# Fitting a minibinder to a phage head-tail joining domain

The binder covers a surface where a helix of the target lies beside several strands and a loop. The helix offers mostly nonpolar side chains, while the strands offer backbone hydrogen bonds and positive charges. The target is a bacterial phage head-tail joining domain-containing protein, and the binder is a 71-residue miniprotein.

Target sequence: MANILKTGAQWLSDMRIKHISETVTYSRGVITVQVLGTRGVTKFEVADESGMSVYGQIADWIILTADLVLGGILIEPKKGDRIIAQDKTFEVVFLSGDGCWRYSDPHQITMRIHTKEISA

Starting binder sequence: MAKIIKLFVDLIKKFFEDYEYDEEEDNHYFYFKDGIEIVIKVDEEDKTADIELSNEKLIYLAELNFAYEDD

Predicted complex (target, then binder):
Amino acid sequence: MANILKTGAQWLSDMRIKHISETVTYSRGVITVQVLGTRGVTKFEVADESGMSVYGQIADWIILTADLVLGGILIEPKKGDRIIAQDKTFEVVFLSGDGCWRYSDPHQITMRIHTKEISA
Amino acid sequence: MAKIIKLFVDLIKKFFEDYEYDEEEDNHYFYFKDGIEIVIKVDEEDKTADIELSNEKLIYLAELNFAYEDD
Repeated sequence: MANILKTGAQWLSDMRIKHISETVTYSRGVITVQVLGTRGVTKFEVADESGMSVYGQIADWIILTADLVLGGILIEPKKGDRIIAQDKTFEVVFLSGDGCWRYSDPHQITMRIHTKEISA
Repeated sequence: MAKIIKLFVDLIKKFFEDYEYDEEEDNHYFYFKDGIEIVIKVDEEDKTADIELSNEKLIYLAELNFAYEDD
């Protein structure tokens, strides 16, 4: 049944919000919005020119698609945007092959935003 | 097992007919009628988990990959 599939994605989003989310501040320049976000991670492995593997991680922030409203306008994340969480600042980055963000489900309920923590 | 992982396992168990745990991969499988499946993949070393919802064709329908804290 089509409703069961969308209901499952919505249920997973509801559980994320209820159990593993926190209030974060999303900003683009001086415009901000507070949203509920979940910390995720994207792990990657890159071979250097000698064939040796280099391992790394990117901090993801998972939010509802509909919550990303800046100045009354629904927006998409872009490089240089910032997320402030737990007194830390994260900057939206471009991840090769995936851009700055992607949807977490085909119903576009939730987005995953690639970031890195930046130093003051 | 971290408390947040146990919480999700317990929540999902209430709605699914069959449950299997793969100790080697640290994966929890939940099977629902009509071929609906949930898998929780735990990486205890990195303290991350991935919850995936799919159907019997193993077509990805939704994902939640998250980092968690110590108990």

All structures and outcomes here come from computation, and no affinity has been measured.

At the start, the binder's first helix rests against the target's Trp11, Met15, His19 and Ile20. Its fifth strand touches the same target helix and forms backbone hydrogen bonds with the target's Ser104 and Arg39. Each step makes one or two substitutions in the best design so far, and substitutions always refer to the binder.

## The first helix and the strands beside it

Step 1 combines L7Q and L53F. Leu7, in the binder's helix, lies against the target's His19, and Leu53, in its fourth strand, covers the target's Gly8. The pair is predicted to weaken binding and is dropped. Phe53 still covers Gly8, but Gln7 finds no lasting partner. Losing the nonpolar contact with His19 is a plausible cause, though the larger ring at 53 may contribute.

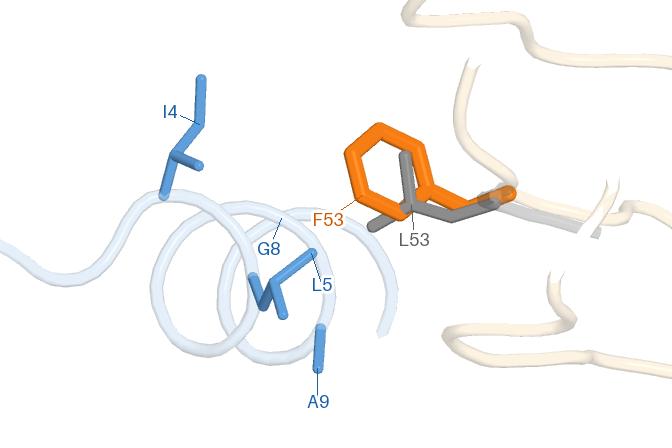
L53F near target Ile4, Leu5, Gly8 and Ala9, with the old side chain in gray, the new one in orange and target residues in blue. These views use one predicted model apiece and draw its polar contacts as dashes; the description keeps to bonds found in a majority of the models.

Step 2 tries L7W with N65D. Binder Leu7 touches target His19, while the backbone of Asn65, in the fifth strand, hydrogen-bonds to target Arg112. Binding is predicted to weaken greatly, and neither substitution is kept. The variant has no reliable modelled placement, so contacts cannot show whether the bulky tryptophan or the new charge is responsible.

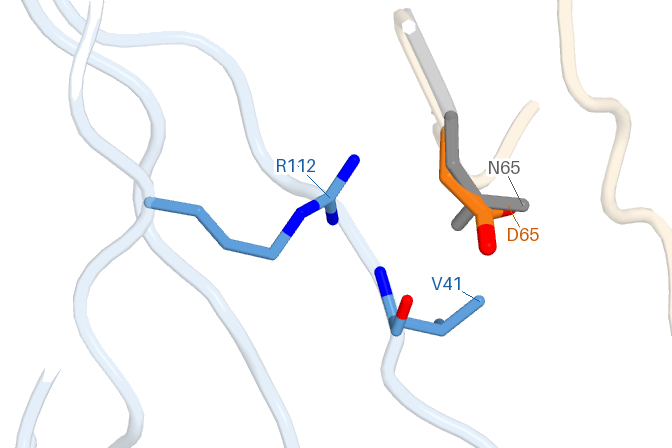
N65D beside the target's Val41 and Arg112.

In step 3, D46L replaces a binder loop aspartate that forms a salt bridge with target Lys43, and Y60F replaces a fifth-strand tyrosine that hydrogen-bonds to the backbone of target Ser104. Predicted binding is essentially unchanged, so the starting design stays. Leu46 only grazes the target's Lys43 and Gln57, binder Thr48 loses its bond to Lys43, and Phe60 rests on Ser104. These polar interactions may add little, perhaps because water competes for them.

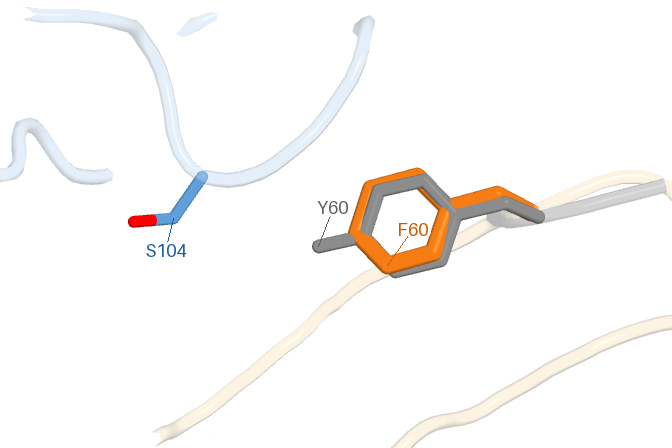
Y60F next to the target's Ser104.

Step 4 makes F66I alone, at a fifth-strand position where the ring lies on target Ile20. This substitution is predicted to weaken binding and is set aside. Ile66 still reaches Ile20, but binder Leu64 trades that residue for target Ile62. Binder Asn65 gains hydrogen bonds to the target's Val41 and Arg112, which apparently do not repay the loss of the broad aromatic surface.

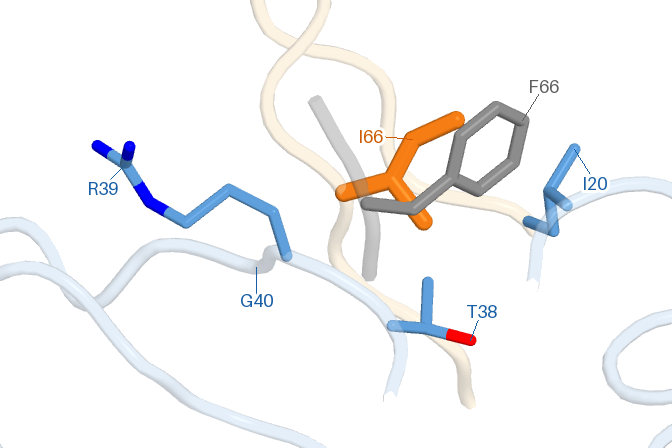
F66I among the target's Ile20, Thr38, Arg39 and Gly40.

Step 5 introduces L7G and E63G. Binder Leu7 contacts target His19, and Glu63, in the fifth strand, has a salt bridge to target Arg102 and pairs its backbone with target Ser104. The substitutions are predicted to weaken binding sharply and are discarded. No dependable complex emerges. Glycine removes side-chain contacts and loosens the backbone, which could unsettle both helix and strand.

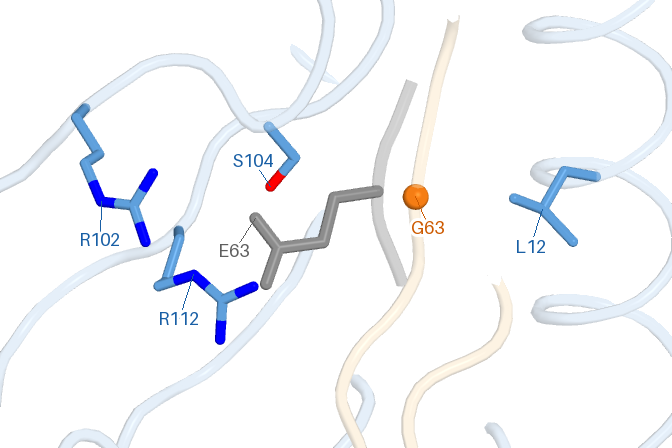
E63G with the target's Leu12, Arg102, Ser104 and Arg112.

Step 6 changes the binder's helix with L11A and I12L. Leu11 only brushes the target's Met15 and His19, while Ile12 sits against target Trp11. The prediction is for about the same binding, and the pair is not carried forward. Leu12 keeps the Trp11 contact and Ala11 remains peripheral, suggesting some tolerance for different nonpolar shapes here.

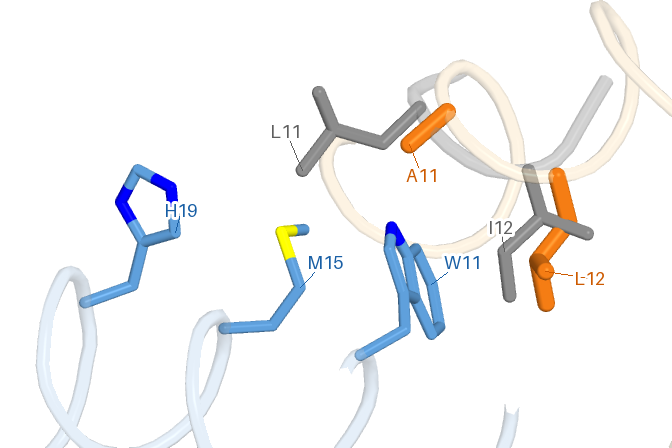
L11A and I12L facing the target's Trp11, Met15 and His19.

Step 7 pairs L11F with F66L. Binder Leu11 lies at the fringe of the target's Met15 and His19, and Phe66 rests on target Ile20. Together they are predicted to weaken binding, so both are dropped. Phe11 now presses on Met15 and His19, but binder Leu7 loses His19. Leu66 keeps Ile20 while binder Leu64 loses it, echoing step 4 and hinting that the ring at 66 supports its neighbor's packing.

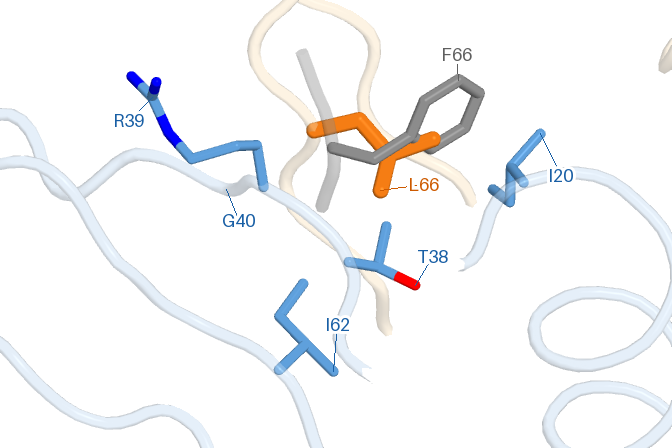
F66L near the target's Ile20, Thr38, Arg39, Gly40 and Ile62.

Step 8 brings K14D and N65L. Lys14, in the binder's helix, has no persistent target contact, and Asn65 bonds through its backbone to target Arg112. A large weakening of binding is predicted, leaving the starting design in place. With no trustworthy pose, the cause stays open: aspartate tends to destabilize helices, and leucine removes a polar group near an arginine.

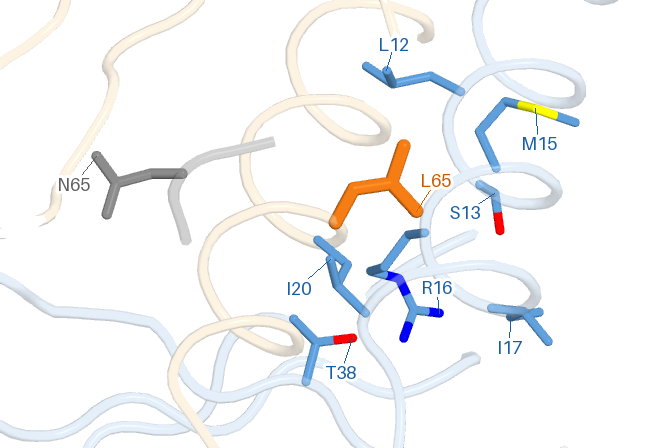
N65L, with the variant laid onto the earlier design's pose, shown with target residues including Leu12, Arg16, Ile20 and Thr38.

## Along the fifth strand

Step 9 makes E24K and A67V. Glu24, in the binder's first strand, has no regular target partner, while Ala67 pairs its backbone with target Arg39. This combination is predicted to strengthen binding and becomes the best design so far. Val67 retains the backbone bond and adds packing against the target's Arg39, Gly40 and Val41, and binder Leu11 gains target Trp11. Lys24 makes no stable contact, so the strand-friendly valine is the likelier contributor, though it is not tested alone.

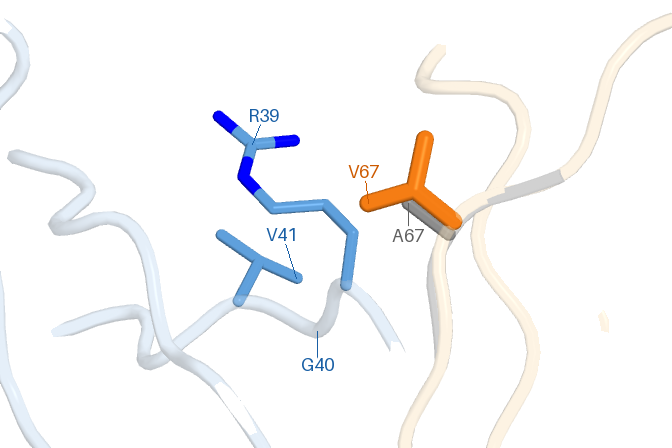
A67V against the target's Arg39, Gly40 and Val41.

Step 10 tries E63Y and L64Y. In the current model, binder Glu63 pairs with the backbone of target Ser104 and forms a salt bridge with target Arg112. Binder Leu64 nestles among the target's Leu12, Arg16 and Ile20. The tyrosines are predicted to weaken binding severely and are rejected. Tyr63 keeps the backbone bond but cannot form the salt bridge, and Tyr64 leaves Ile20 while reaching the target's Ser13, Ile62 and Thr110. Lost charge pairing or excess bulk could outweigh these new contacts.

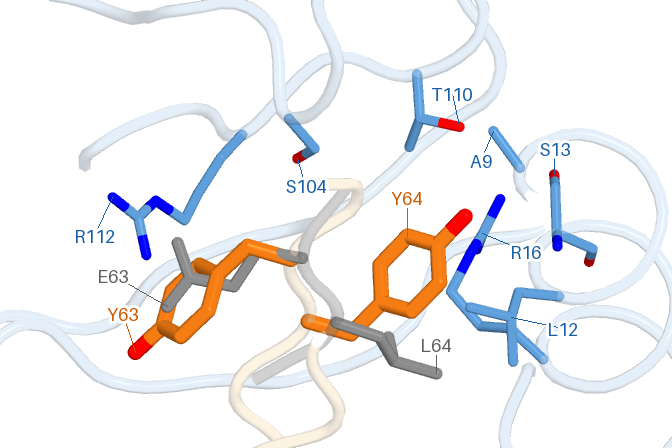
L64Y and E63Y with target residues including Leu12, Ser13, Arg16, Ser104 and Arg112.

Step 11 combines L61D and V67I. Binder Leu61 skims the target loop from Ser104 to Pro106, and Val67 lies along the target's Arg39 to Val41. Binding is predicted to strengthen, and both substitutions are carried forward. Asp61 still only skims the loop, while Ile67 holds the backbone bond and touches Arg39 and Val41. The contacts do not explain the gain, although isoleucine may fill the site better.

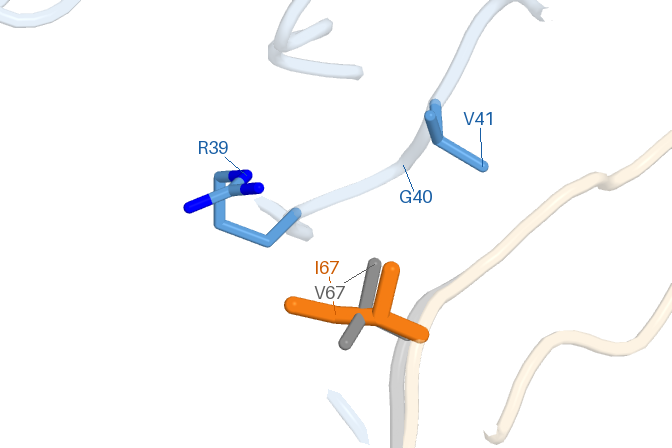
V67I alongside the target's Arg39, Gly40 and Val41.

Step 12 introduces S54D and I67L. Ser54, in the binder's fourth strand, hardly reaches target Leu5, whereas Ile67 engages the target's Arg39 and Val41. The pair is predicted to weaken binding greatly and is dropped. The binder shifts, neither new residue holds a contact, and binder Asn65 loses its bond to the Val41 backbone. Position 67 may need the β-branching of valine or isoleucine, which favors strands, but Asp54 could share the blame.

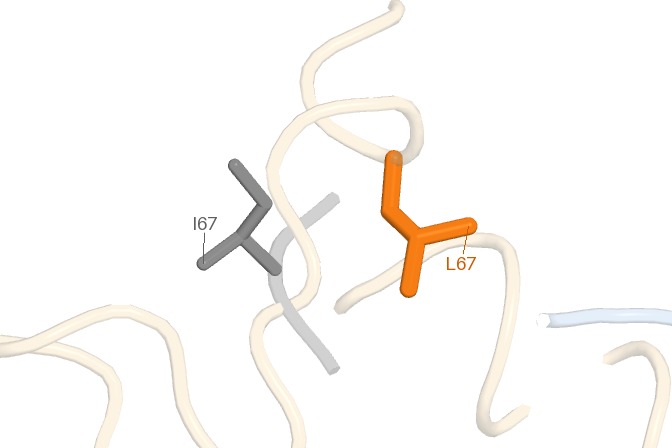
I67L, with the old binder laid onto the new pose and no target residue near enough to draw.

## Contacts with the target's helix, loop and strand edge

Step 13 makes I4L and A62Y. Ile4, in the binder's helix, touches target Ile20, and Ala62, in the fifth strand, touches target Asp105. These substitutions are predicted to weaken binding and are not kept. Leu4 preserves its contact, while Tyr62 extends to the target's Ala9 and Leu12. Binder Tyr60 loses its packing on the target's Leu5 and Pro106, and binder Leu64 loses Ile20, so the large ring may displace its neighbors.

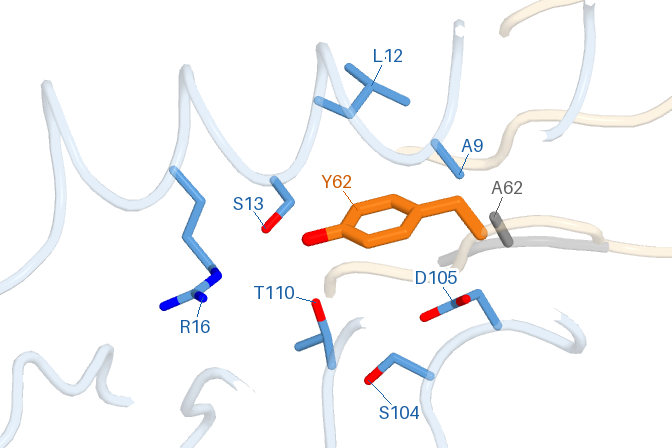
A62Y amid target residues including Ala9, Leu12, Ser104 and Asp105.

Step 14 pairs L7N with F8L in the binder's helix, where Leu7 covers target His19 and Phe8 covers the target's Met15 and Ile20. Predicted binding weakens steeply, and the pair is discarded. Asn7 has no lasting contact, and Leu8 meets His19 in place of the ring's former partners. The smaller side chains probably cover this nonpolar patch less well.

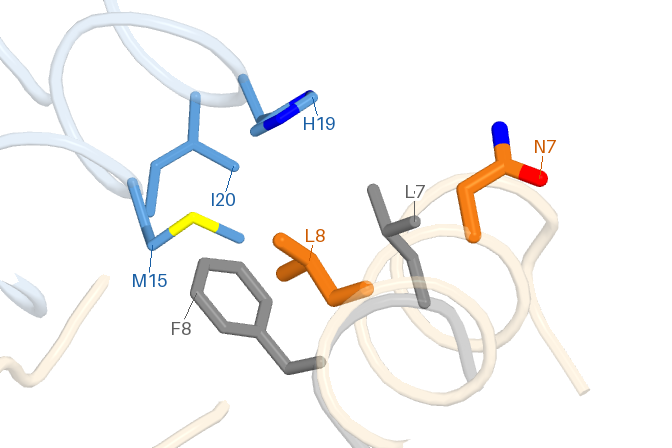
F8L and L7N opposite the target's Met15, His19 and Ile20.

Step 15 tries F32Y and N65Q. Phe32, in the binder's second strand, contacts target Ile4. Binder Asn65 bonds to the backbone of target Val41 and both touches and bonds to target Arg112. The result is a predicted strengthening of binding, and this becomes the best design so far. Tyr32 keeps its partner, while Gln65 lies against Val41 and retains the backbone bond to Arg112. The longer amide may fit better, though the new hydroxyl could also help.

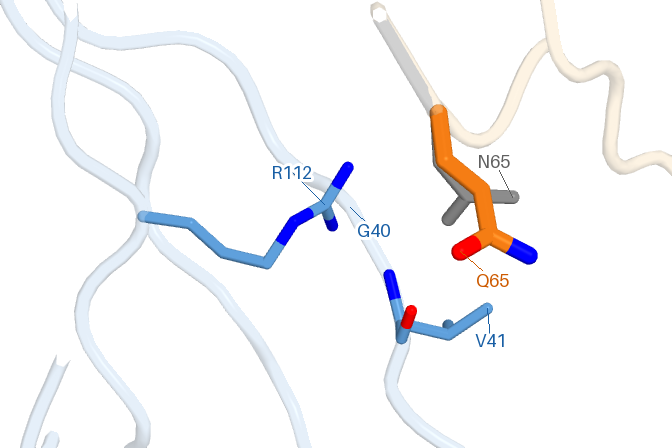
N65Q near the target's Gly40, Val41 and Arg112.

Step 16 makes only A62K, where the binder's alanine sits against target Asp105. It is predicted to weaken binding sharply, so alanine stays. Lys62 forms no salt bridge with Asp105 and merely grazes target Ser104, while the binder's Ile36 and Tyr60 lose interactions with target Leu5. Together with step 13, this suggests that the site has room only for a small side chain.

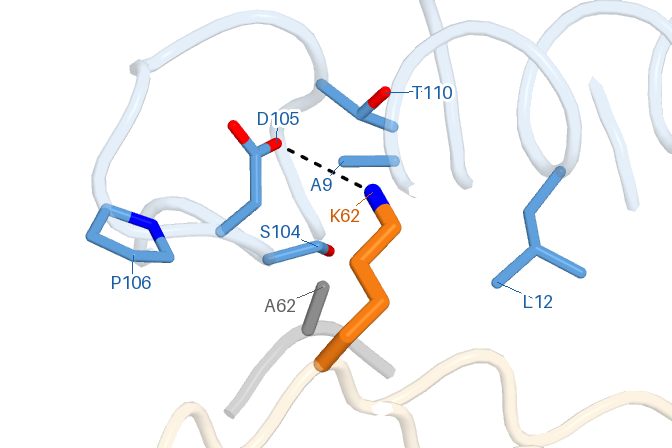
A62K with target residues including Ala9, Leu12, Ser104, Asp105 and Pro106.

In step 17, F66Y adds a hydroxyl to the binder ring that rests on target Ile20. This single substitution is predicted to weaken binding greatly and is rejected. Tyr66 is left with a glancing contact to target Arg39, and the binder's Tyr60, Ala62 and Glu63 also lose interactions. A likely reason is that the nonpolar site cannot accommodate the hydroxyl, disturbing the strand.

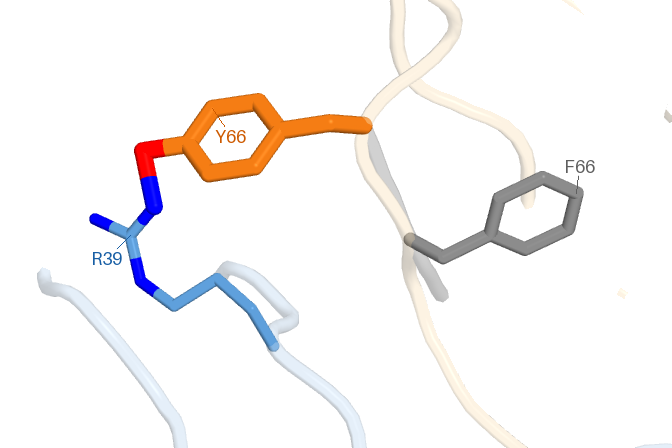
F66Y near the target's Arg39, with the old binder laid onto the new pose.

Step 18 makes F15K in the binder's helix, where Phe15 scarcely meets target Trp11. The lysine is predicted to strengthen binding and is kept. Lys15 lies against Trp11, and binder Phe16 now does too, although binder Glu63 loses packing on target Ser104. Lysine's flexible chain may follow the indole face more easily, possibly with a cation–π attraction, and leave room for Phe16.

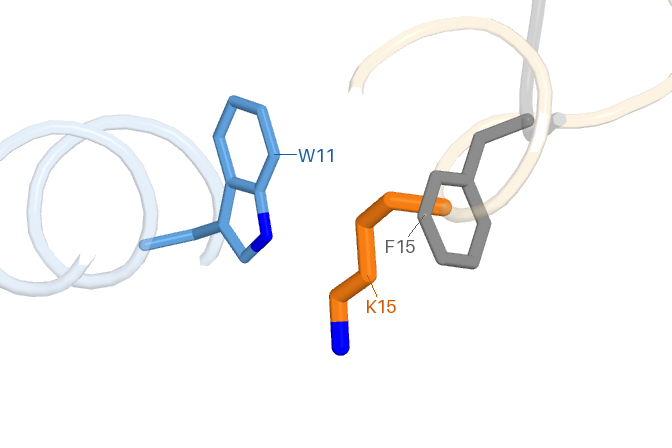
F15K beside the target's Trp11.

Step 19 combines L53W and Q65T. Binder Leu53 covers the target's Leu5 and Gly8, while Gln65 now packs against and hydrogen-bonds to the target's Val41 and Arg112. Binding is predicted to weaken by a wide margin, and neither is retained. Trp53 keeps the same partners, but Thr65 makes only faint contacts, and the binder's Leu11 and Phe16 lose target Trp11. Threonine may lack the amide's reach, or tryptophan may push the target helix away.

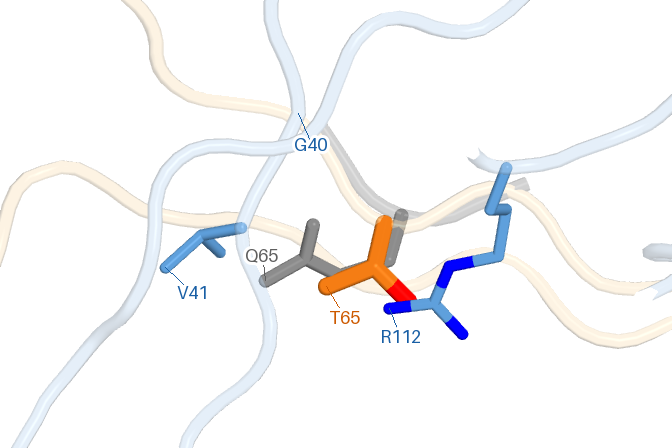
Q65T with the target's Gly40, Val41 and Arg112.

## The assembled interface

The best design overall comes from step 18. It carries F15K, E24K, F32Y, L61D, N65Q and A67I, has a confidently modelled interface, and is predicted to bind far more strongly than the start.

Final binder sequence: MAKIIKLFVDLIKKKFEDYEYDEKEDNHYFYYKDGIEIVIKVDEEDKTADIELSNEKLIYDAELQFIYEDD

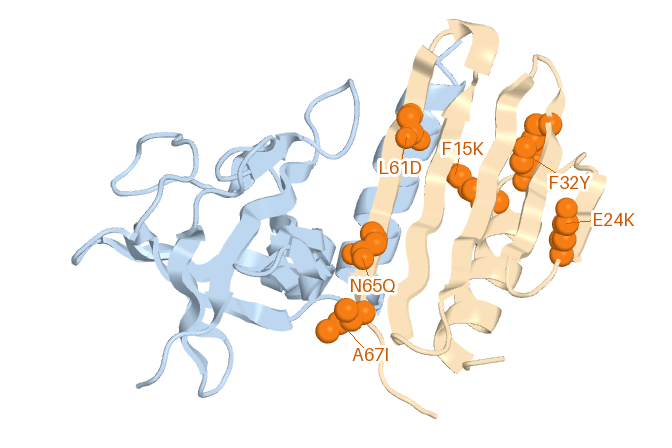
The whole final complex, with the target in pale blue, the binder in pale orange and side chains that differ from the start as orange spheres.

The predictions favor a binder whose fifth strand pairs with the target's backbone at Arg39 and Ser104. Along that strand, single substitutions give the clearest evidence: a small alanine at 62 is preferred to lysine, and phenylalanine at 66, against target Ile20, is preferred to isoleucine or tyrosine. Paired substitutions point to glutamate at 63 near the target's arginines, leucine at 64, a neutral amide such as glutamine at 65, and β-branched isoleucine or valine at 67.

Against the target helix, the predictions favor the binder's Leu7, Phe8 and Leu53 as nonpolar cover, with Lys15 beside target Trp11. Binder positions 11, 12, 46 and 60 appear to allow some change. The changes to avoid, mostly judged from pairs, are glycine, polar residues or tryptophan at 7, large rings at 53, 62 or 64, loss of the glutamate at 63 or the amide at 65, and leucine at 67.